The target is a DUF192 domain-containing protein from Spirochaetaceae.

Target sequence: MRVGDHPFRVELAVTVEDRARGLMFREDLAPDQAMLFVFPDSAPRSFWMKDTPLPLSIAFISAAGVILEMYDMEPLSLDPVRSRFPARFALEVNQGRFTELGIAPGDRIELEKLPPALRP

Starting minibinder sequence: SEAERIRQAIEDLRRIKEKIERGEELTKDDLRKIESYAKLAIDLDPDAGRRLFAVYREKGVGPGIFDPNADLIEVVYEEIEVLLRILERLLRRQ

Computed backbone of the complex, before any changes:
């Protein structure tokens, strides 16, 4: 799946259980790997880094596949990172990867690469 | 040994639990130990992950889910209690 103009190997977190687990306990994430959280609706989202030792960045994404906001997240932090706007998706990557690739708010993910049932 | 790793985990988790009971702030080292011992419990007991994630769901916390009424330190405290129960049971099997 492309994020902006850059290819990523995207793992989907779709069920309540998969989303709750997220990247907890993971020790490695390849530079081209990401996790895409797929929610059943658009709503304000909160993420925390409990039991997540990887340094991550998060993008909150609209139902149209547009990146709205991006944040760096502190490993193991209990402080939630909250979206200001409703999000249908959230994308986690290695921290700094968005900046390194020049990915910014307004860039898009390839919604057409999702299974049809998961597309808005 | 596996038993010694489990004993060390139990000692450290009890110390961290007591810090929470006294109202002391957790350090990054405390949070790292909790993560490491949760991973140990999951590696040794396949059902442990399910039990730990059930705590998060019941408290309304986790990636993309956050009950504004959730007490995040209470969630950590309950996680530690679940981990202690799992690890103490595993130690008895040693």
């Amino acid at each position: 799946m492309r994020v902006g103009d850059h290819p990523f190997r995207v793992e989907l977190a779709v069920t309540v259980e998969d989303r709750a687990r997220g990247l907890m306990f993971r020790e490695d994430l390849a530079p081209d790997q990401a996790m895409l959280f797929v929610f059943p609706d658009s709503a304000p989202r909160s993420f925390w880094m409990k039991d997540t030792p990887l340094p991550l960045s998060i993008a909150f994404i609209s139902a149209a596949g547009v990146i709205l906001e991006m944040y760096d997240m502190e490993p193991l932090s209990l402080d939630p990172v909250r979206s200001r706007f409703p999000a249908r998706f959230a994308l986690e990557v290695n921290q700094g990867r968005f900046t390194e690739l020049g990915i910014a708010p307004g860039d898009r993910i390839e919604l057409e690469k999702l299974p049809p049932a998961l597309r808005p | 040994s596996e038993a010694e790793r489990i004993r060390q985990a139990i000692e450290d988790l009890r110390r961290i639990k007591e810090k929470i009971e006294r109202g002391e702030e957790l350090t990054k080292d405390d949070l790292r130990k909790i993560e490491s011992y949760a991973k140990l419990a999951i590696d040794l007991d396949p059902d442990a992950g399910r039990r730990l994630f059930a705590v998060y769901r019941e408290k309304g916390v986790g990636p993309g889910i956050f009950d504004p009424n959730a007490d995040l330190i209470e969630v950590v405290y309950e996680e530690i209690e679940v981990l202690l129960r799992i690890l103490e049971r595993l130690l008895r099997r040693q």

All structures and binding effects described here were computed, and none has been tested by experiment.

## Design 1: F53E

Binder F53, in helix 3, rested against target R21 and M24. Replacing it with glutamate decreased predicted affinity relative to the starting design, which remained the parent, the best design so far. The variant could not be placed reliably on the target. Glutamate might pair with an arginine, but that apparently could not make up for losing an aromatic ring against methionine and the arginine's nonpolar stem.

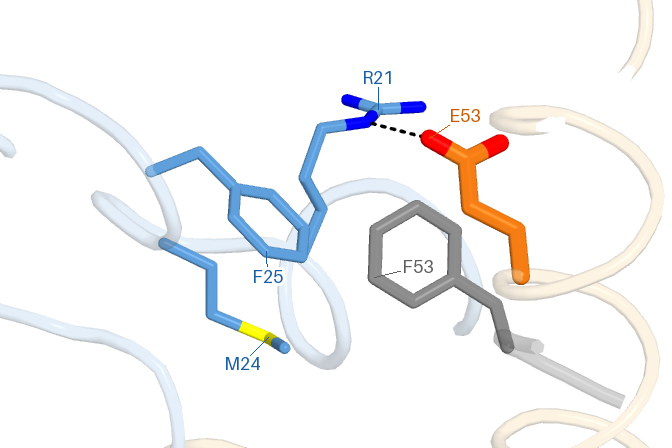
F53E beside target R21, M24 and F25, with the old side chain gray, the new one orange and target residues blue. Dashes in these pictures mark polar contacts in a single prediction; the text follows the consensus of the predictions, so the two can differ.

## Design 2: K28L/I34Q/Y56L

In binder helix 2, K28 formed a salt bridge with target E74, and I34 grazed target K50 and D51. In helix 3, Y56 lay against target M24 and K50 and hydrogen-bonded to D51. Together the mutations left predicted affinity about unchanged, and the parent was kept.

L28 traded the salt bridge for packing against target L76, Q34 stayed peripheral, and L56 retained only the M24 contact. Elsewhere, binder R57 gained a salt bridge with target E17, so gains may have offset losses.

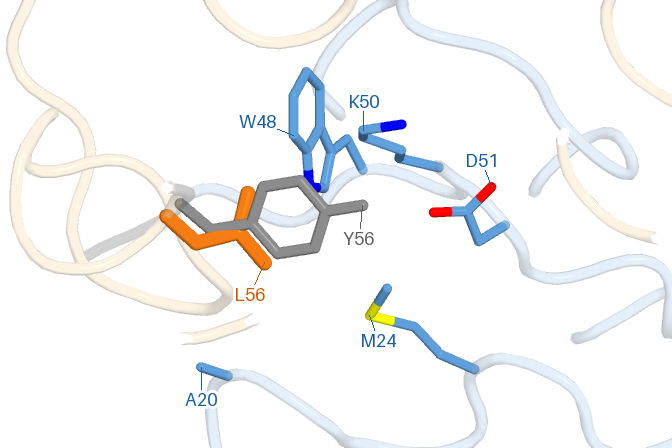
Y56L with target A20, M24, W48, K50 and D51.

## Design 3: K39F

Binder K39, in helix 2, leaned on target F25. Phenylalanine here was computed to be strongly unfavorable, and no dependable binding arrangement emerged. Lysine can lay its carbon chain on a ring while keeping its charged tip in water, which a rigid aromatic side chain may have been unable to imitate.

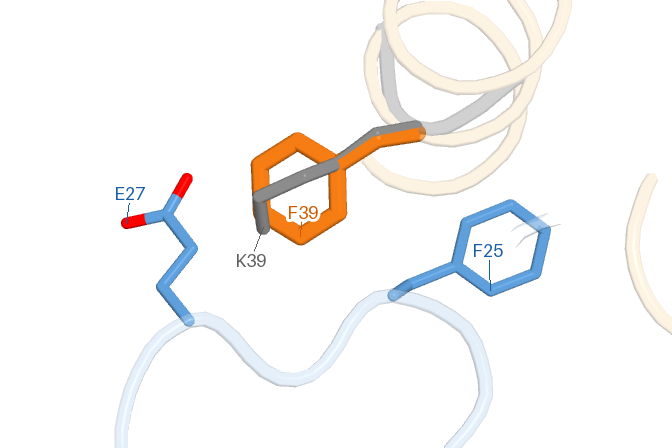
K39F overlaid on the parent's pose, near target F25 and E27.

## Design 4: E35G

Binder E35, in helix 2, sat among target F25, D51, P53 and L76. Predicted affinity decreased with glycine, and the binder's placement became uncertain. Removing the side chain probably left this patch uncovered, and glycine's flexibility may also have weakened the helix.

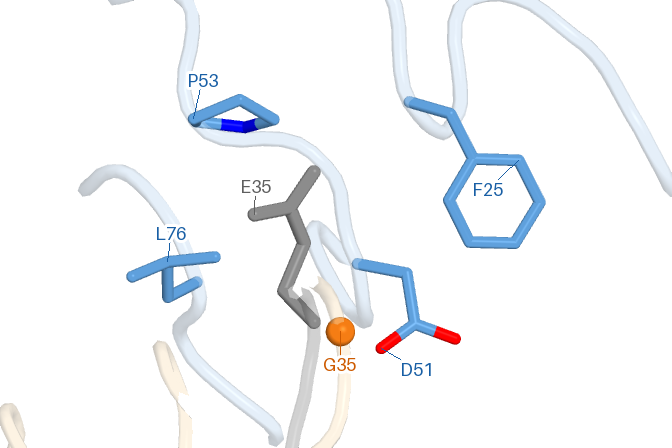
E35G with target F25, D51, P53 and L76.

## Design 5: K28L/E35R/R57E

These mutations removed the charge of binder K28, the partner of target E74, and reversed those of E35, on the target's F25 patch, and R57, which brushed target V16 and E17 from helix 3. Predicted affinity decreased sharply, leaving no trustworthy model of the complex. A glutamate near target E17 could have been repelled, or arginine could have fitted poorly at position 35, but the effects could not be separated.

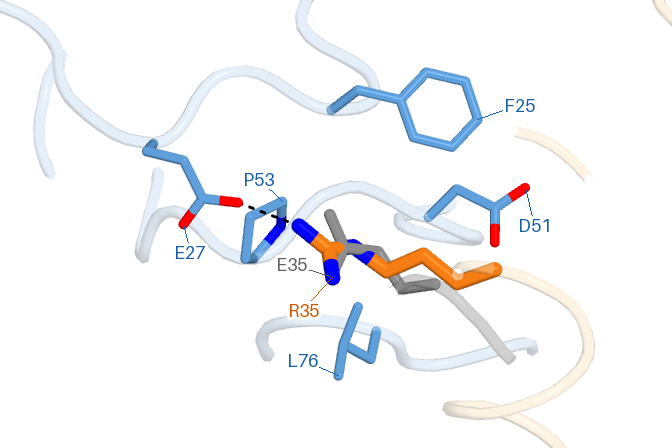
E35R with target F25, E27, D51, P53 and L76.

## Design 6: K39L

Leucine replaced binder K39, the helix 2 neighbor of target F25. The result was a large decrease in predicted affinity, without a well-defined complex. Both aromatic and aliphatic replacements had now fared badly, suggesting that lysine's charge or flexibility mattered. Its modest contact with F25 did not explain the size of the loss.

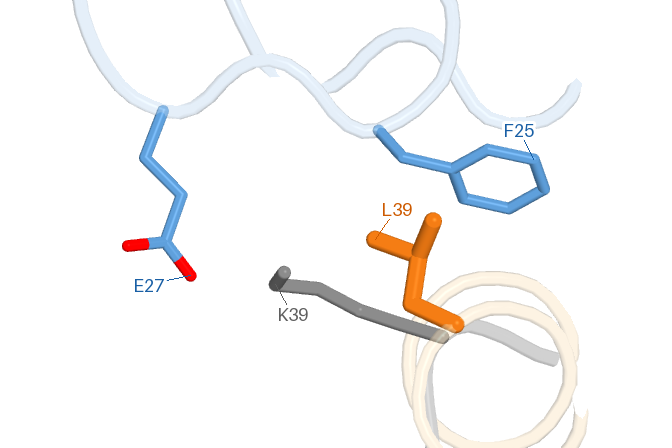
K39L overlaid on the parent's pose, near target F25 and E27.

## Design 7: E79F

Binder E79, in helix 4, made a salt bridge with target K50 while lying close to the like-charged target D51. Phenylalanine was computed to be highly unfavorable, and its contacts could not be established. Any relief from repulsion by D51 was probably outweighed by losing the partner for K50 and putting a bulky ring beside charged groups.

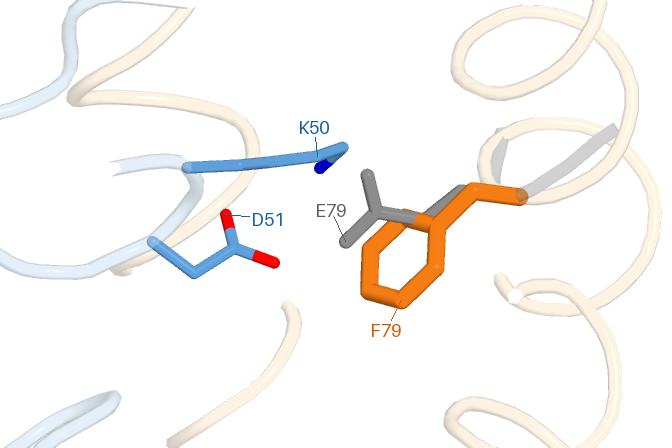
E79F superimposed on the parent's pose, with target K50 and D51.

## Design 8: L31W

Binder L31, in helix 2, nestled against target L76 and L78. With tryptophan, predicted affinity decreased greatly and the binder had no clear position on the target. The leucines already offered a good nonpolar match, and the much larger indole ring likely lacked room.

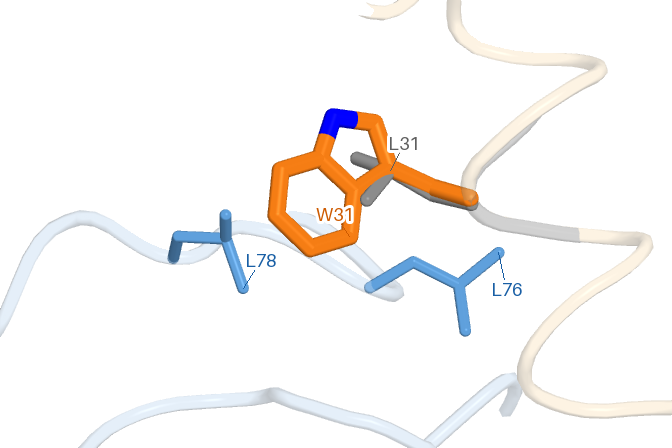
L31W overlaid on the parent's pose, with target L76 and L78.

## Design 9: R32D

Binder R32, also in helix 2, lay along target L76. Aspartate was computed to be unfavorable, and the modeled complex was too uncertain to interpret. Arginine has a long carbon stem that can cover a leucine, whereas aspartate would bring a charge close to that surface with little packing in return.

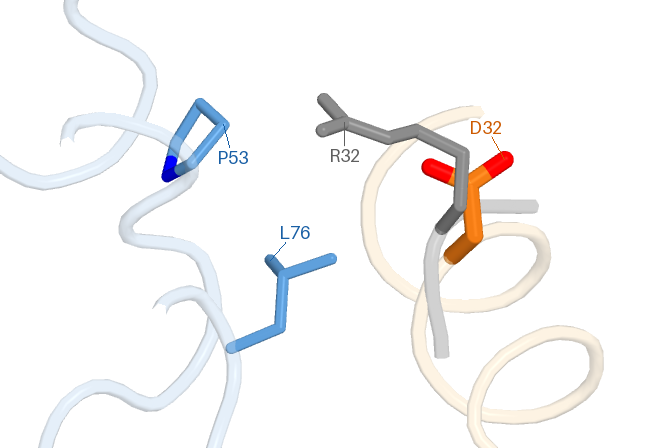
R32D with target P53 and L76.

## Design 10: E35Y

Tyrosine replaced binder E35 where helix 2 met target F25, D51, P53 and L76. Predicted affinity increased, and this design became the parent.

Y35 kept all those contacts and added a hydrogen bond to target E27. Its ring plausibly suited the phenylalanine, proline and leucine surface better than a carboxylate did, and it removed a negative charge near target D51. Together with the loss on E35G, this suggested a site that rewards side-chain packing.

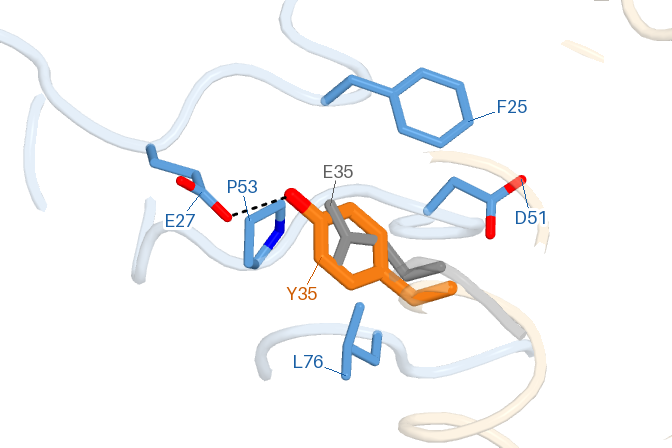
E35Y with target F25, E27, D51, P53 and L76.

## Design 11: F53W/Y56F/G64W

In the new parent, binder F53 contacted target R21, M24 and F25, while Y56 touched target M24 and K50 and hydrogen-bonded to D51. Binder G64, in the loop after helix 3, skimmed target F39, R45 and S46. The combination decreased predicted affinity severely and gave no reliable pose.

Either tryptophan could have crowded the interface, and Y56F removed a hydrogen-bonding hydroxyl. Design 2 had tolerated losing that hydroxyl, which made added bulk the likelier cause, although no mutation was isolated.

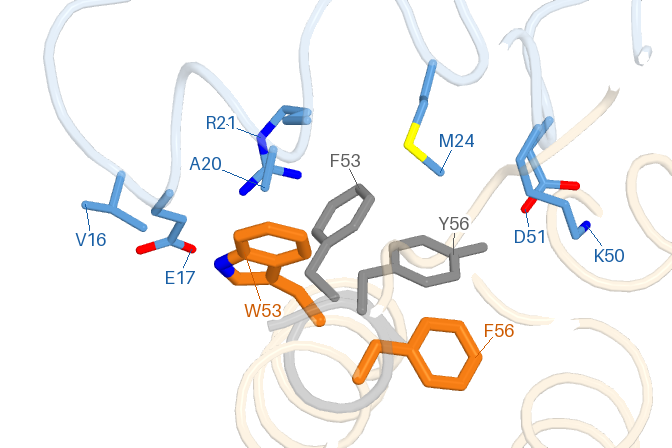
F53W and Y56F overlaid on the parent's pose, with target residues including R21, M24, K50 and D51.

## Design 12: E79D

Binder E79, salt-bridged to target K50 and close to target D51, was shortened by one methylene group. The mutation was computed to be favorable and joined E35Y in the parent.

D79 preserved the salt bridge and also packed against K50, although it remained near D51. Binder Y56 gained a hydrogen bond to target K50, and binder V76 gained contact with target W48, while binder P63 lost contact with target R19. The shorter acid may have let the surrounding surfaces settle closer while keeping the charge that E79F had removed.

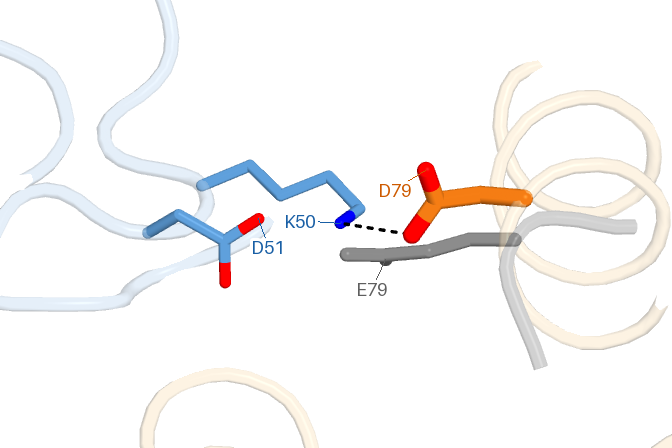
E79D with target K50 and D51.

## Design 13: F66Y

Binder F66, in the loop, rested on target S46. Adding a hydroxyl to its ring decreased predicted affinity, so the parent stayed E35Y/E79D. Y66 still touched S46 and formed a new hydrogen bond to target R82, so the contacts did not explain the loss. One possibility is that the bond did not repay the cost of taking its polar groups out of water.

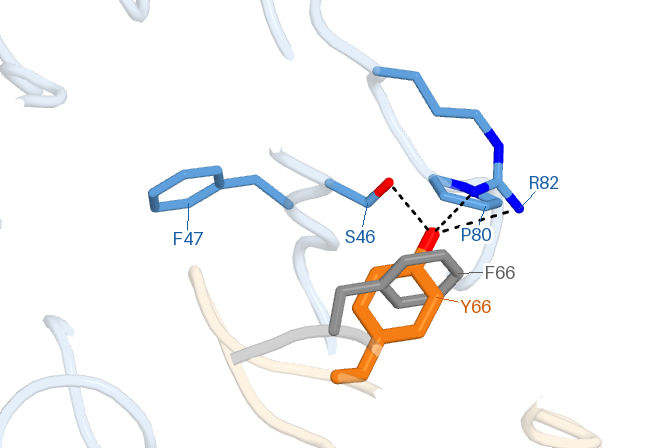
F66Y with target S46, F47, P80 and R82.

## Design 14: R32Q

Glutamine replaced binder R32 against target L76. Predicted affinity was essentially unchanged, and the mutation was not carried forward. Q32 maintained the L76 contact. Set beside R32D, this suggested that a positive charge was dispensable here, provided the side chain was long enough to pack or was not acidic.

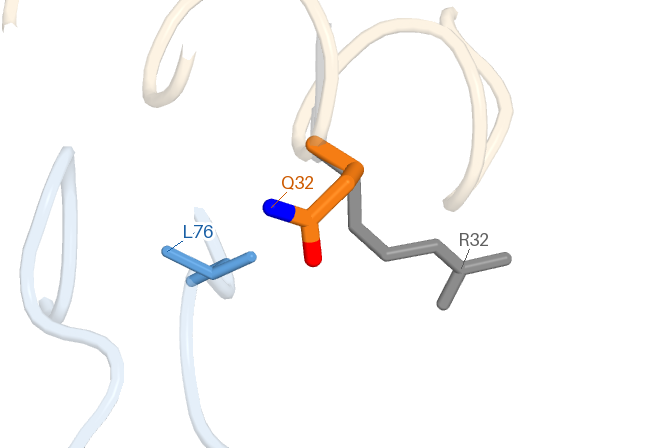
R32Q with target L76.

## Design 15: R57K/F66S/L72R

In this parent, binder R57 lay against target V16 and E17 and formed a salt bridge with the latter. Binder F66 touched target S46, and L72, in helix 4, covered target W48 and P80. The set was computed to be very unfavorable, and the binding mode was unresolved. R57K conserved charge, whereas F66S removed a ring and L72R put a charge on a nonpolar patch. The latter two seemed likelier causes, but neither was tested alone.

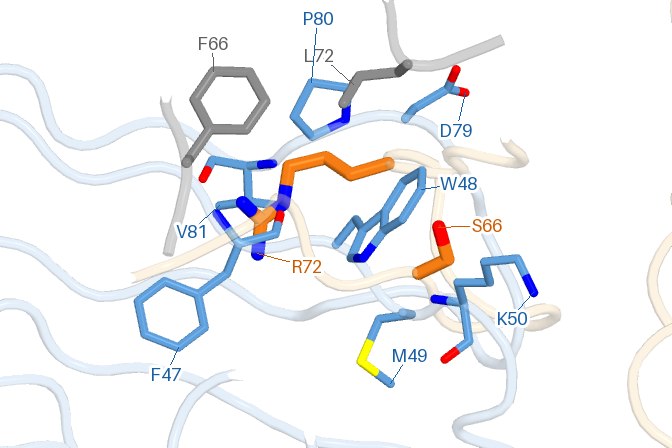
F66S and L72R superimposed on the parent's pose, with target residues including F47, W48 and P80.

## Design 16: K28R/G64F/F66Y

Binder K28 paired with target E74, G64 lightly touched target F39, S46 and F47, and F66 sat on target S46. Predicted affinity decreased steeply, and the variant's contacts could not be assigned. F66Y alone had caused a smaller loss, so the other mutations probably contributed. Because K28R kept its charge, a ring in place of the loop glycine was the more plausible source.

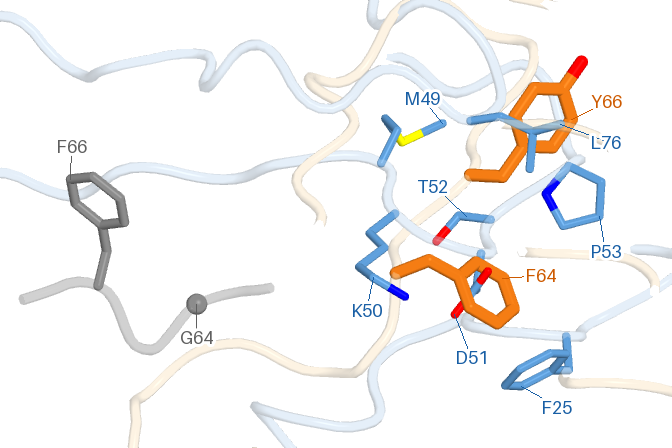
G64F and F66Y overlaid on the parent's pose, with target residues including F25, K50, D51 and L76.

## Design 17: G49E/F66Y/D67N

Binder G49, in helix 3, and D67, in the loop, had no consistent contact with the target, while F66 touched target S46. Together the mutations increased predicted affinity, and all three entered the parent.

E49 reached target R21, packing against it and forming a salt bridge. Y66 now lay against target R19 and F39 and hydrogen-bonded to the R19 backbone, a different placement from that in design 13. N67 made no lasting contact, and binder I65 gained packing against target W48. The new charge pair, a rearranged loop or both could account for the gain. Since F66Y alone had been computed to be unfavorable, any benefit from it apparently depended on its companions.

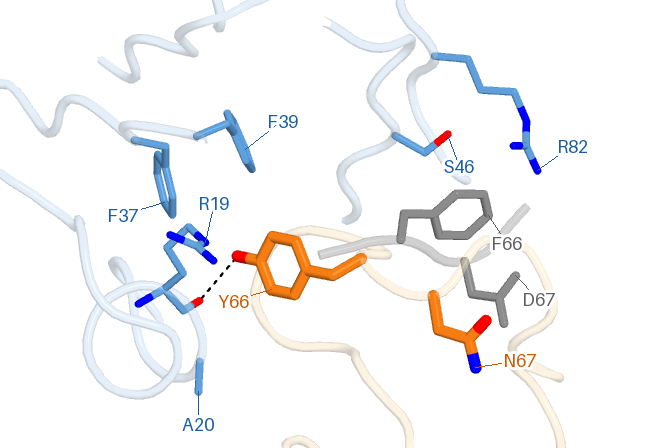
F66Y and D67N with target R19, A20, F37, F39, S46 and R82.

## Design 18: G64T

Binder G64 made only glancing contact with target S46 and F47. Threonine was computed to be strongly unfavorable, and no convincing complex was obtained. This single mutation showed that the position was sensitive despite its sparse contacts. The loop may need backbone angles or a close approach that glycine allows, which would also fit the losses in the designs containing G64W and G64F.

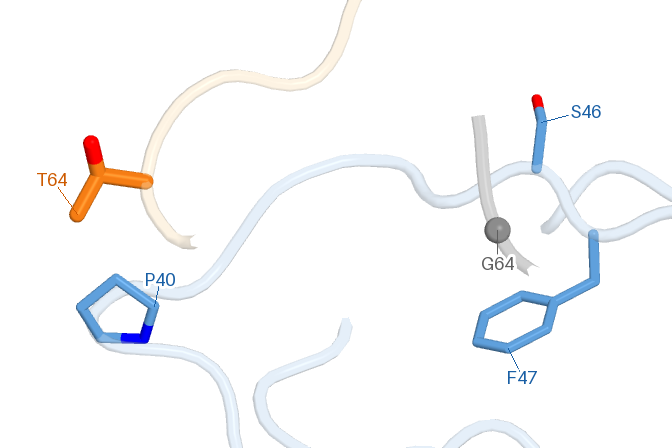
G64T overlaid on the parent's pose, with target P40, S46 and F47.

## Design 19: P63I

Binder P63, in the loop, was surrounded by target A20, R21, G22, M24, F37 and F47, and its backbone hydrogen-bonded to that of target W48. Isoleucine caused a large decrease in predicted affinity and left the binder's position in doubt. Nonpolar character alone was apparently insufficient, and proline's compact ring probably both fitted the pocket and shaped the loop.

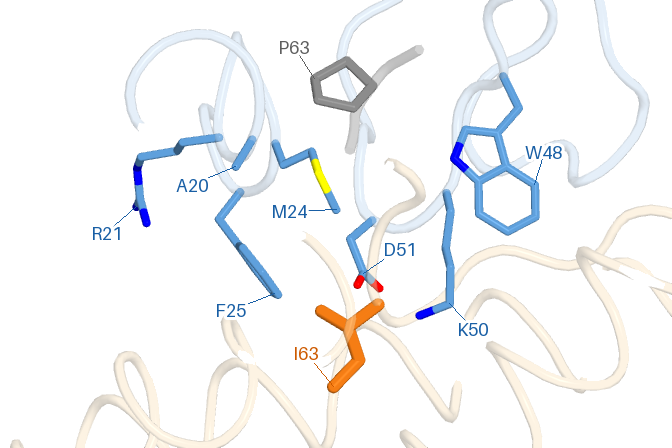
P63I superimposed on the parent's pose, with target residues including A20, R21, M24 and W48.

## The final design and what the predictions favor

The best design was design 17, which carried E35Y/G49E/F66Y/D67N/E79D and had much higher predicted affinity than the start.

Final sequence: SEAERIRQAIEDLRRIKEKIERGEELTKDDLRKIYSYAKLAIDLDPDAERRLFAVYREKGVGPGIYNPNADLIEVVYEDIEVLLRILERLLRRQ

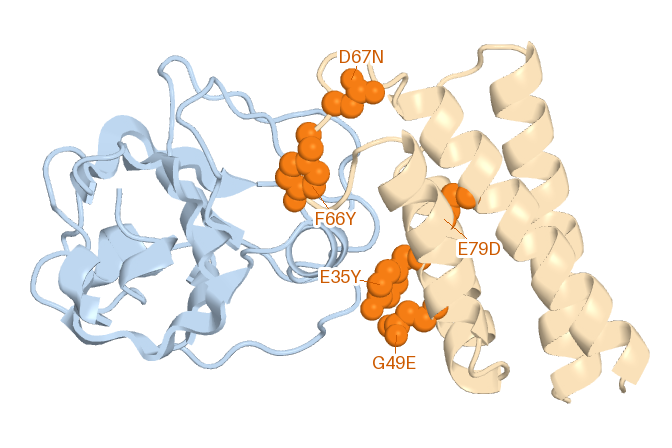
The whole final complex, with the target pale blue, the binder pale orange and side chains that differ from the start as orange spheres.

Along binder helix 2, the predictions favored well-fitted packing over target F25, P53, L76 and L78. That meant leucine at 31 and tyrosine at 35, whose hydroxyl could reach target E27. Position 32 accepted arginine or glutamine. Lysine was preferred at 39 in the starting design, although it was not among the final contacts.

In helices 3 and 4, they favored nonpolar contacts bordered by charge pairs. Binder F53 covered target R21 and M24, and binder L72, V75 and V76 gathered around target W48. Position 79 was best served by a short acid facing target K50, beside the hydrogen bonds from binder Y56 to target K50 and D51. Binder K28, E49 and R57 paired with target E74, R21 and E17, respectively, but their individual value was not established.

In the loop, the predictions favored proline at 63 and glycine at 64, in a stretch whose backbone hydrogen-bonded to target S46 and W48. Tyrosine at 66 was favored only alongside G49E/D67N. They argued against enlarging binder G64 or L31, exchanging P63 for a branched side chain, putting hydrophobic residues at 39 or 79, placing acids at 32 or 53, and stripping the side chain from 35.